# A nanobody interface with Imm1

The target is the immunity protein Imm1 from Streptomycetaceae. The site considered here spans strands, helices and loops, and mixes aromatic, aliphatic and acidic side chains.

Imm1 sequence: MGYWGYFAVAESASPLGGLACTRAIPGLTLNRRLSGDWQVWEHPAEPDIEADDLALALAEETGKPALVGFVMDSDCVVIEAADSTNGAWTACLSPKAMAGYLAEDGQQLEDWMLAPEQAAEHAVNWARLTGRQVAMAPLVEVFQKEADPFAEDLFFTLLGSLSLV

Starting nanobody (VHH) sequence: EVQLVESGGGVVQPGGSLRLSCAASGFSVRDAILYWYRQAAGIERELIASINAEGVTSYVDSVKGRFTISRDNSENTMYLQMNSLRAEDTGLYYCTADRLDLYNREDYVVEYWGQGTLVTVSS

Predicted structure:
């Protein structure tokens, strides 16, 4: 019933779907262009589609920070973000919902995802590498919120807090 | 194809050292939780060390202070440095990895195992 899919966010003068790391991904389509050369591309995921390491691959190919959000049934989002200097980090949006998913498999959220305050610290640094200075407190709040009703909307709220929208 | 391949096992005297390596292929270790298990003859496999994606480590008491787990994400490899080896450390050592696979809606954690490398501590 809810949305399953991912958003890839990166800066490139070329369409993101035509990059070496992405051109073999069928079904990756432009969602929207942002200011400058920033772009959001989207893929409605089927269970057999992998976005593993895509943020890092985008960052390595473009030389600029990149971010990928995987939306799970509109309940929560896995955030993978990267830059070519510091590597990658993983967090989530809707941490209570995400913890519910992981608990079904006997897993604990803190074993896999940064806590909201840590995620916000990484996000401030990530934004700085894009040339943006952003506030810590709105980012902590975004990483702490639960989706109501849709996690994909919370993902775009995150992009707003990163000054990308 | 996913593979974990251990190496670095061998015969060593008590008090000696060995460094085991675990090379991964077919997936990135960057987001994985990585483990070392050991199995002595006639005994169930025992988890002895772990390291998560953030580099936080854990050890069982019997190896704490003597063994060090580490990871090198750029080489897609993890290591186990074993110092002050004892006869009771003899066994088959396995590296394992747990990965998050949220695209699989029923099994969010996938577990991979290596084939093992033998460590023999004897005079």
């Amino acid at each position: 019933m809810g949305y399953w899919g991912y958003f890839a966010v990166a800066e490139s003068a070329s369409p993101l779907g035509g990059l070496a790391c992405t051109r073999a991904i069928p079904g990756l389509t432009l969602n929207r262009r942002l200011s400058g050369d920033w772009q959001v591309w989207e893929h409605p995921a089927e269970p057999d589609i992998e976005a593993d390491d895509l943020a890092l691959a985008l960052a390595e190919e473009t030389g600029k920070p990149a971010l990928v959000g995987f939306v799970m049934d509109s309940d929560c989002v896995v955030i993978e973000a990267a830059d070519s200097t510091n590597g990658a980090w993983t967090a989530c949006l809707s941490p209570k919902a995400m913890a519910g998913y992981l608990a079904e498999d006997g897993q604990q959220l803190e074993d896999w995802m940064l806590a909201p305050e840590q995620a916000a610290e990484h996000a401030v640094n990530w934004a700085r590498l894009t040339g943006r200075q952003v506030a810590m407190a709105p980012l902590v709040e975004v990483f702490q919120k639960e989706a109501d009703p849709f996690a994909e909307d919370l993902f775009f709220t995150l992009l707003g807090s990163l000054s990308l929208v | 194809e996913v593979q974990l391949v251990e190496s670095g096992g061998g015969v060593v005297q008590p008090g000696g050292s060995l460094r085991l390596s675990c090379a991964a292929s077919g997936f990135s270790v960057r987001d994985a939780i990585l483990y070392w298990y050991r199995q002595a003859a006639g005994i169930e496999r025992e988890l002895i060390a772990s390291i998560n994606a953030e580099g936080v480590t854990s050890y069982v008491d019997s190896v704490k202070g003597r063994f060090t787990i580490s990871r090198d994400n750029s080489e897609n490899t993890m290591y186990l440095q074993m110092n002050s080896l004892r006869a009771e450390d003899t066994g088959l050592y396995y590296c394992t990895a747990d990965r998050l696979d949220l695209y699989n809606r029923e099994d969010y954690v996938v577990e991979y195992w290596g084939q093992g490398t033998l460590v023999t501590v004897s005079s």

Every structure and binding effect described here is computed, not measured. Residues are numbered sequentially along each chain, without an antibody numbering scheme. Each variant is compared with the reference, the best design up to that point.

## CDR3 and CDR1

Changing leucine 102 to phenylalanine in the binder's CDR3 makes no appreciable difference to the calculation, and leucine stays. Neither design can be placed reliably on Imm1, so the comparison says little about this position.

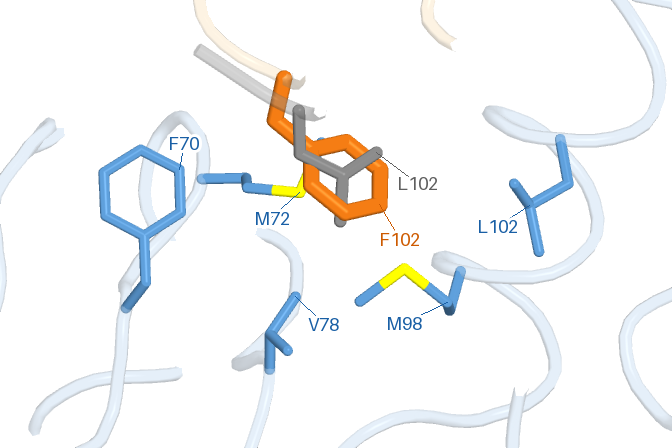
Leucine 102 to phenylalanine near target Phe70, Met72 and Val78, with the old side chain gray, the new one orange and target residues blue. Each close-up shows one of several predicted models, with close polar atoms joined by dashes; the text follows the consensus of the predictions, so the two can differ.

In CDR1, isoleucine 33 to arginine is disfavored and is dropped. A compact hydrophobic side chain becomes long and charged, but with both placements uncertain, no contact explains the result.

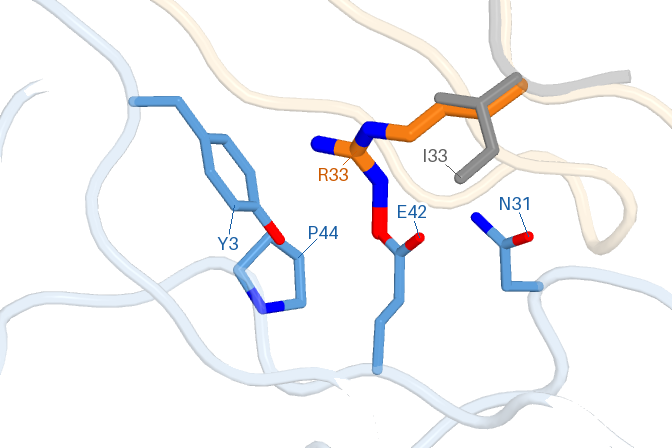
Isoleucine 33 to arginine, with the old binder overlaid on the new pose near target Tyr3, Asn31, Glu42 and Pro44.

Tyrosine 103 to phenylalanine with tyrosine 108 to leucine, both in CDR3, is strongly favored by the calculation and becomes the reference. The nanobody now adopts a well-defined pose. Its Phe103 lies against target Trp4, Gly5, Glu46 and Pro47, while its Leu108 meets target Tyr101 and Leu102 and forms a backbone hydrogen bond to target Asp105. Both changes remove a hydroxyl, and leucine also reduces bulk, which may ease packing against the target helix. This variant alone cannot apportion the credit.

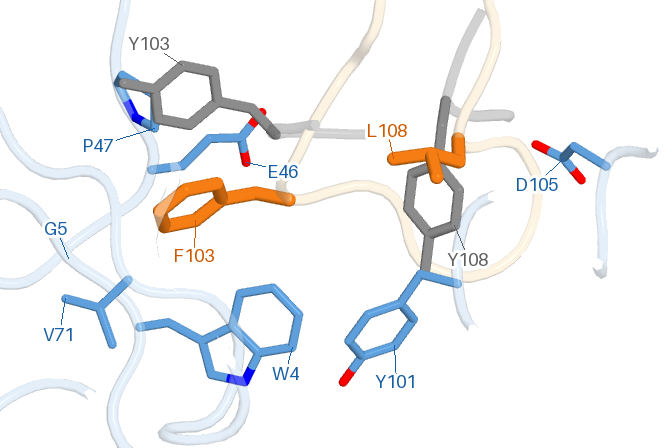
Tyrosine 103 to phenylalanine and tyrosine 108 to leucine, with target Trp4, Glu46, Pro47, Tyr101 and Asp105.

The calculation treats arginine 105 to leucine in CDR3 as neutral, leaving the reference unchanged. Both side chains rest on target Trp4, and leucine also reaches target Tyr101. A close approach between binder Asp101 and target Glu46, both negative, disappears too, yet these apparent benefits bring no net gain.

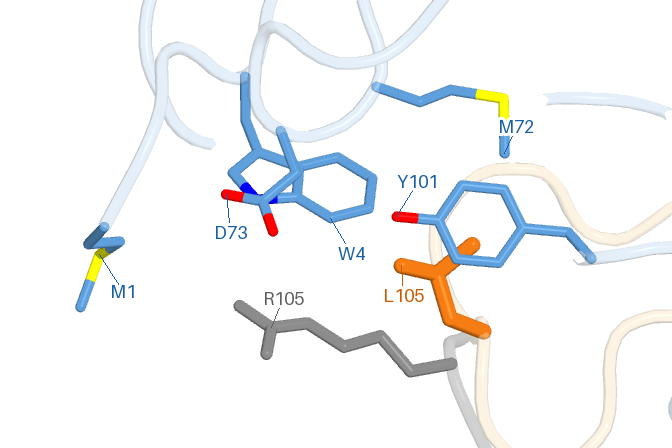
Arginine 105 to leucine, with target Trp4, Asp73 and Tyr101.

Combining aspartate 31 to threonine in CDR1 with leucine 102 to proline in CDR3 is strongly disfavored, and the pair is rejected. In the reference, binder Asp31 hydrogen-bonds to target Thr90, and binder Leu102 covers a hydrophobic patch of target Phe70, Met72 and Val78. The variant has no dependable placement. Proline could both shrink that hydrophobic contact and distort the loop.

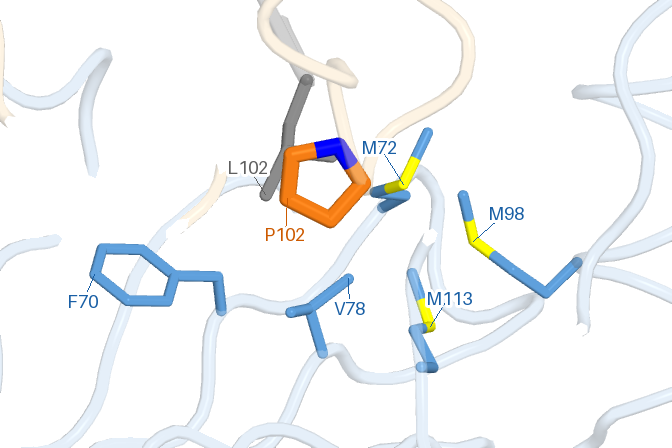
Leucine 102 to proline, overlaid on the earlier design's pose near target Phe70, Met72 and Val78.

On its own, aspartate 31 to threonine is favored and is carried forward. Despite its hydrogen bond, aspartate holds a negative charge near target Asp53 and Glu80. Neutral threonine only grazes target Glu80, Thr90 and Trp112, so the benefit probably comes from relieving repulsion. This result also points to proline as the harmful member of the preceding pair.

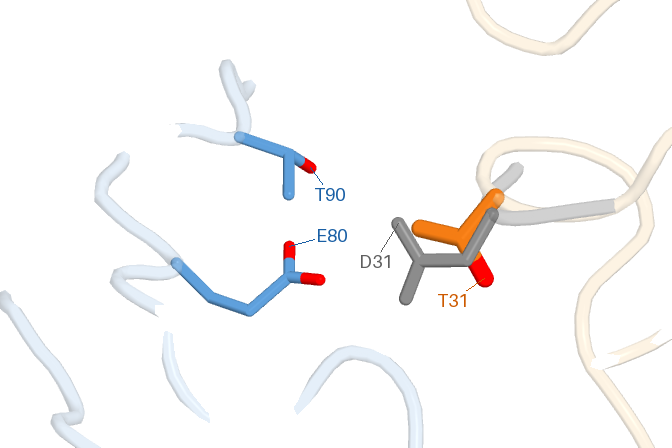
Aspartate 31 to threonine, with target Glu80 and Thr90.

Within CDR3, arginine 105 to tryptophan plus valine 109 to serine is heavily disfavored, and neither is kept. Binder Trp105 retains the contact with target Trp4 and adds target Met1. Binder Val109 packs against target Asp105, Gln107 and Trp112, whereas serine keeps only the Gln107 contact and the backbone hydrogen bond to Asp105. Losing valine's nonpolar surface is a plausible cause, although the bulky tryptophan may contribute.

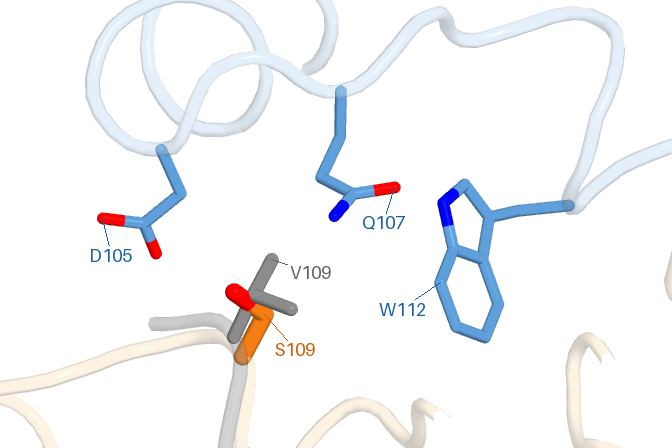
Valine 109 to serine, with target Asp105, Gln107 and Trp112.

## Positions in and around the contact surface

Valine 56 to aspartate in CDR2, paired with asparagine 104 to serine in CDR3, is neither favored nor disfavored, so the reference stands. Neither position engages Imm1 consistently before or after, which fits their tolerance of these changes.

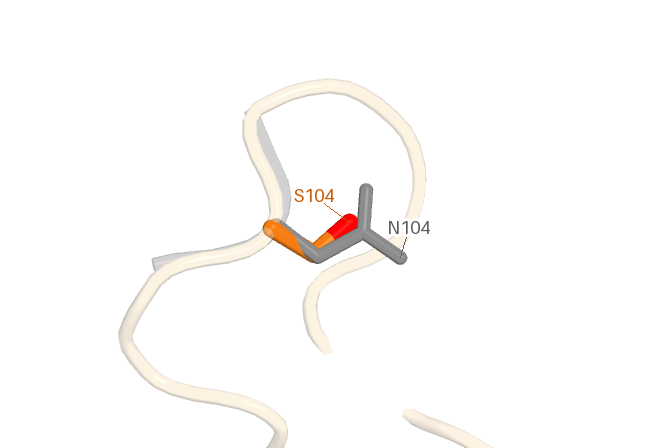
Asparagine 104 to serine, with no target residue near enough to be drawn.

The variant with glycine 26 to threonine in CDR1 and leucine 100 to threonine in CDR3 is strongly disfavored and is discarded. In the reference, binder Gly26 just brushes target Ile49, while binder Leu100 sits against target Leu102 and Trp112. With both threonines, the pose becomes uncertain. Shortening the leucine may remove useful hydrophobic packing, and replacing glycine may strain the backbone, but the two effects cannot be separated.

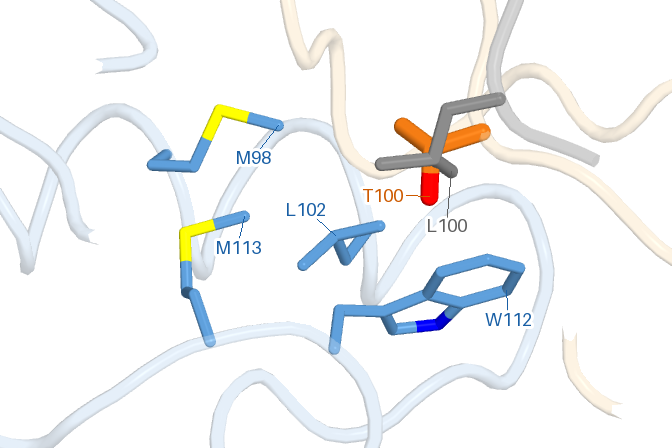
Leucine 100 to threonine, overlaid on the earlier design's pose near target Met98, Leu102, Trp112 and Met113.

## CDR2 and CDR1

Asparagine 52 to histidine in CDR2 is disfavored by the calculation, so asparagine remains. Either residue touches and hydrogen-bonds to target Asp111, and the losses appear next door. Binder Ala53 gives up its backbone hydrogen bond with target Asp111 and its contact with target Trp112, and binder Glu54 no longer packs against target Met113. The larger ring seems to displace the loop.

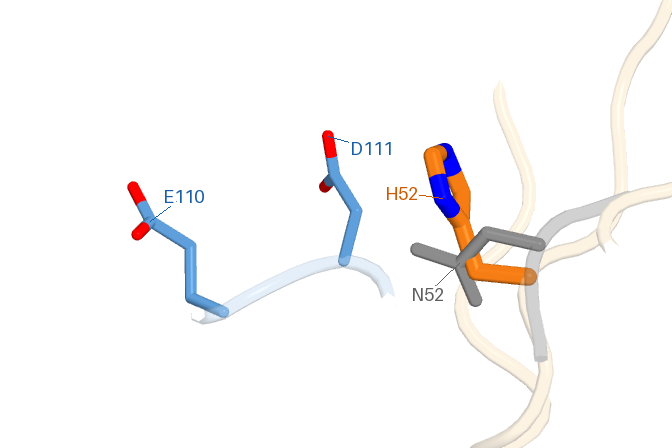
Asparagine 52 to histidine, with target Glu110 and Asp111.

One position along, alanine 53 to tyrosine is sharply disfavored and is set aside. Tyrosine contacts target Asp111, Trp112 and Met113 and hydrogen-bonds to the Met113 backbone. However, alanine's backbone pairing with Asp111 is gone, as are the contacts of binder Asn52 with Asp111 and the packing of binder Glu54 against Met113. A small residue here apparently lets CDR2 lie close to the target, and the ring's added contacts do not compensate.

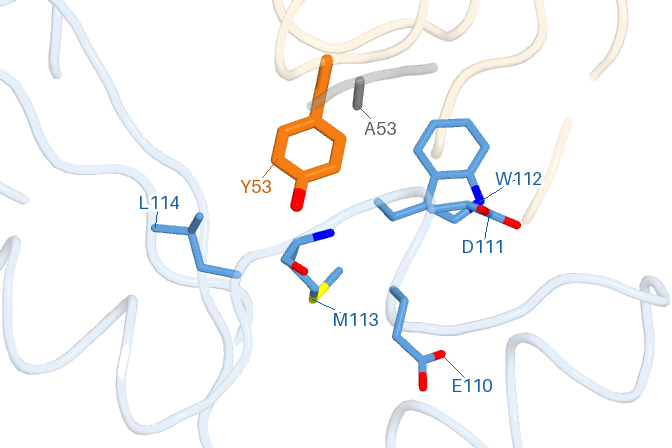
Alanine 53 to tyrosine, with target Asp111, Trp112 and Met113.

In CDR1, arginine 30 to asparagine together with threonine 31 to tryptophan is disfavored, and the reference holds. Binder Arg30 forms salt bridges with target Asp53 and Glu80, hydrogen-bonds to target Thr90 and leans on target Ala88. Asparagine offers only a hydrogen bond to Asp53. Tryptophan contacts target Asp52, Phe70, Val78 and Glu80 and hydrogen-bonds to the Asp52 backbone, while binder Val109 loses its packing against target Asp105. The missing salt bridges may outweigh the new packing, though neither change is tested alone.

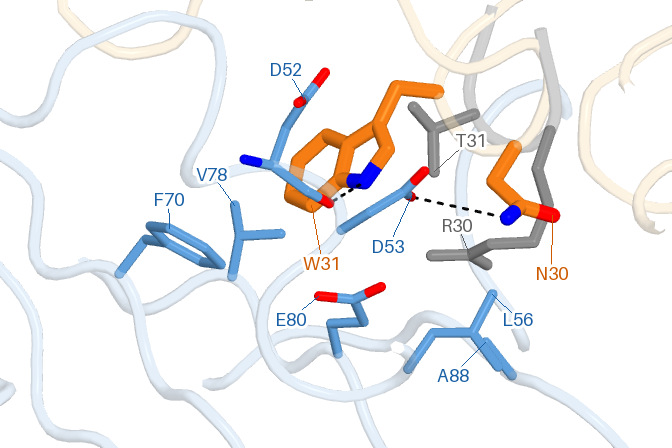
Arginine 30 to asparagine and threonine 31 to tryptophan, with target Asp52, Asp53, Phe70, Val78 and Glu80.

Changing glutamate 54 to valine in CDR2 is favored, and this variant becomes the reference. Valine preserves the packing against target Met113 and Leu114 but gives up glutamate's hydrogen bond to the Leu114 backbone. A nonpolar side chain probably suits these neighbors better, and it removes a negative charge facing an acidic protein. Elsewhere, binder Arg105 gains a salt bridge with target Asp73.

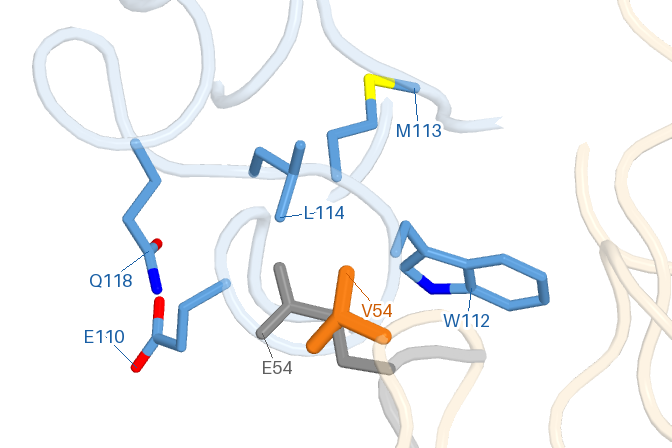
Glutamate 54 to valine, with target Glu110, Trp112, Met113 and Leu114.

## The middle of CDR3 and the flank of CDR2

Returning phenylalanine 103 to tyrosine is neutral in the calculation, and phenylalanine is retained. Tyrosine still meets target Trp4 and Ala45 but loses target Gly5, Glu46 and Pro47, while binder Arg105 picks up target Tyr101. Since either ring serves here, binder Leu108 probably accounts for much of the earlier paired gain, although the surrounding sequence has changed since then.

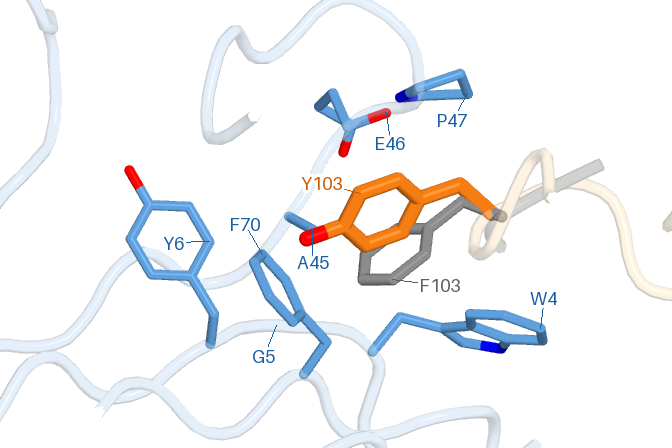
Phenylalanine 103 to tyrosine, with target Trp4, Gly5, Ala45, Glu46 and Pro47.

Serine 58 to tyrosine in CDR2 leaves the prediction about where it was and is not adopted. Neither side chain makes lasting contact with Imm1. Binder Phe103 gains a contact with target Phe70 and binder Arg105 loses its salt bridge, shifts that either cancel or matter little.

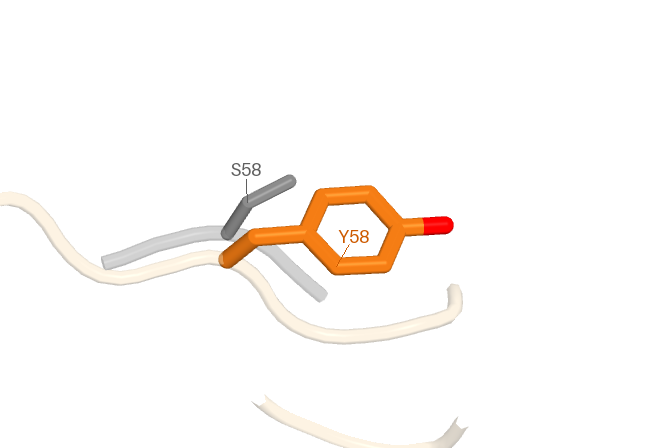
Serine 58 to tyrosine, with no target residue within drawing range.

## The interface as a whole

The best design carries aspartate 31 to threonine, glutamate 54 to valine, tyrosine 103 to phenylalanine and tyrosine 108 to leucine. The calculation strongly favors it over the start and models its interface with confidence.

Final sequence: EVQLVESGGGVVQPGGSLRLSCAASGFSVRTAILYWYRQAAGIERELIASINAVGVTSYVDSVKGRFTISRDNSENTMYLQMNSLRAEDTGLYYCTADRLDLFNREDLVVEYWGQGTLVTVSS

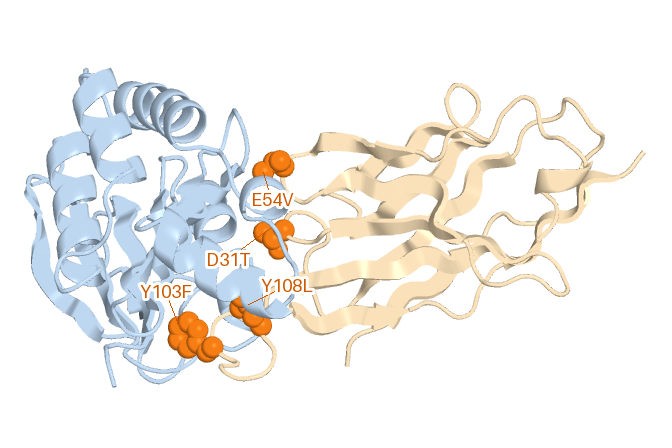
The final complex, with Imm1 pale blue, the nanobody pale orange and side chains that differ from the start as orange spheres.

Against Imm1, the predictions favor a CDR3 with a hydrophobic face. That means leucine at binder position 102 for the target's Phe70, Met72 and Val78 patch, either phenylalanine or tyrosine at 103 beside target Trp4, and aliphatic residues at 100, 108 and 109 for the surface around target Tyr101, Leu102 and Trp112. In CDR1, they favor arginine at 30 and a small neutral residue at 31 facing target Asp53 and Glu80, with isoleucine at 33 against target Asp111 and Trp112. In CDR2, they favor Asn52, a small Ala53 and a nonpolar Val54 along the target stretch from Asp111 to Leu114.

Binder positions 56, 58 and 104 tolerate the changes tried, and 105 accepts leucine. The predictions argue against acidic residues at 31 and 54, arginine at 33, added bulk at 52 and 53, and proline at 102. On the less certain evidence of paired changes, they also argue against small polar residues at 100 and 109.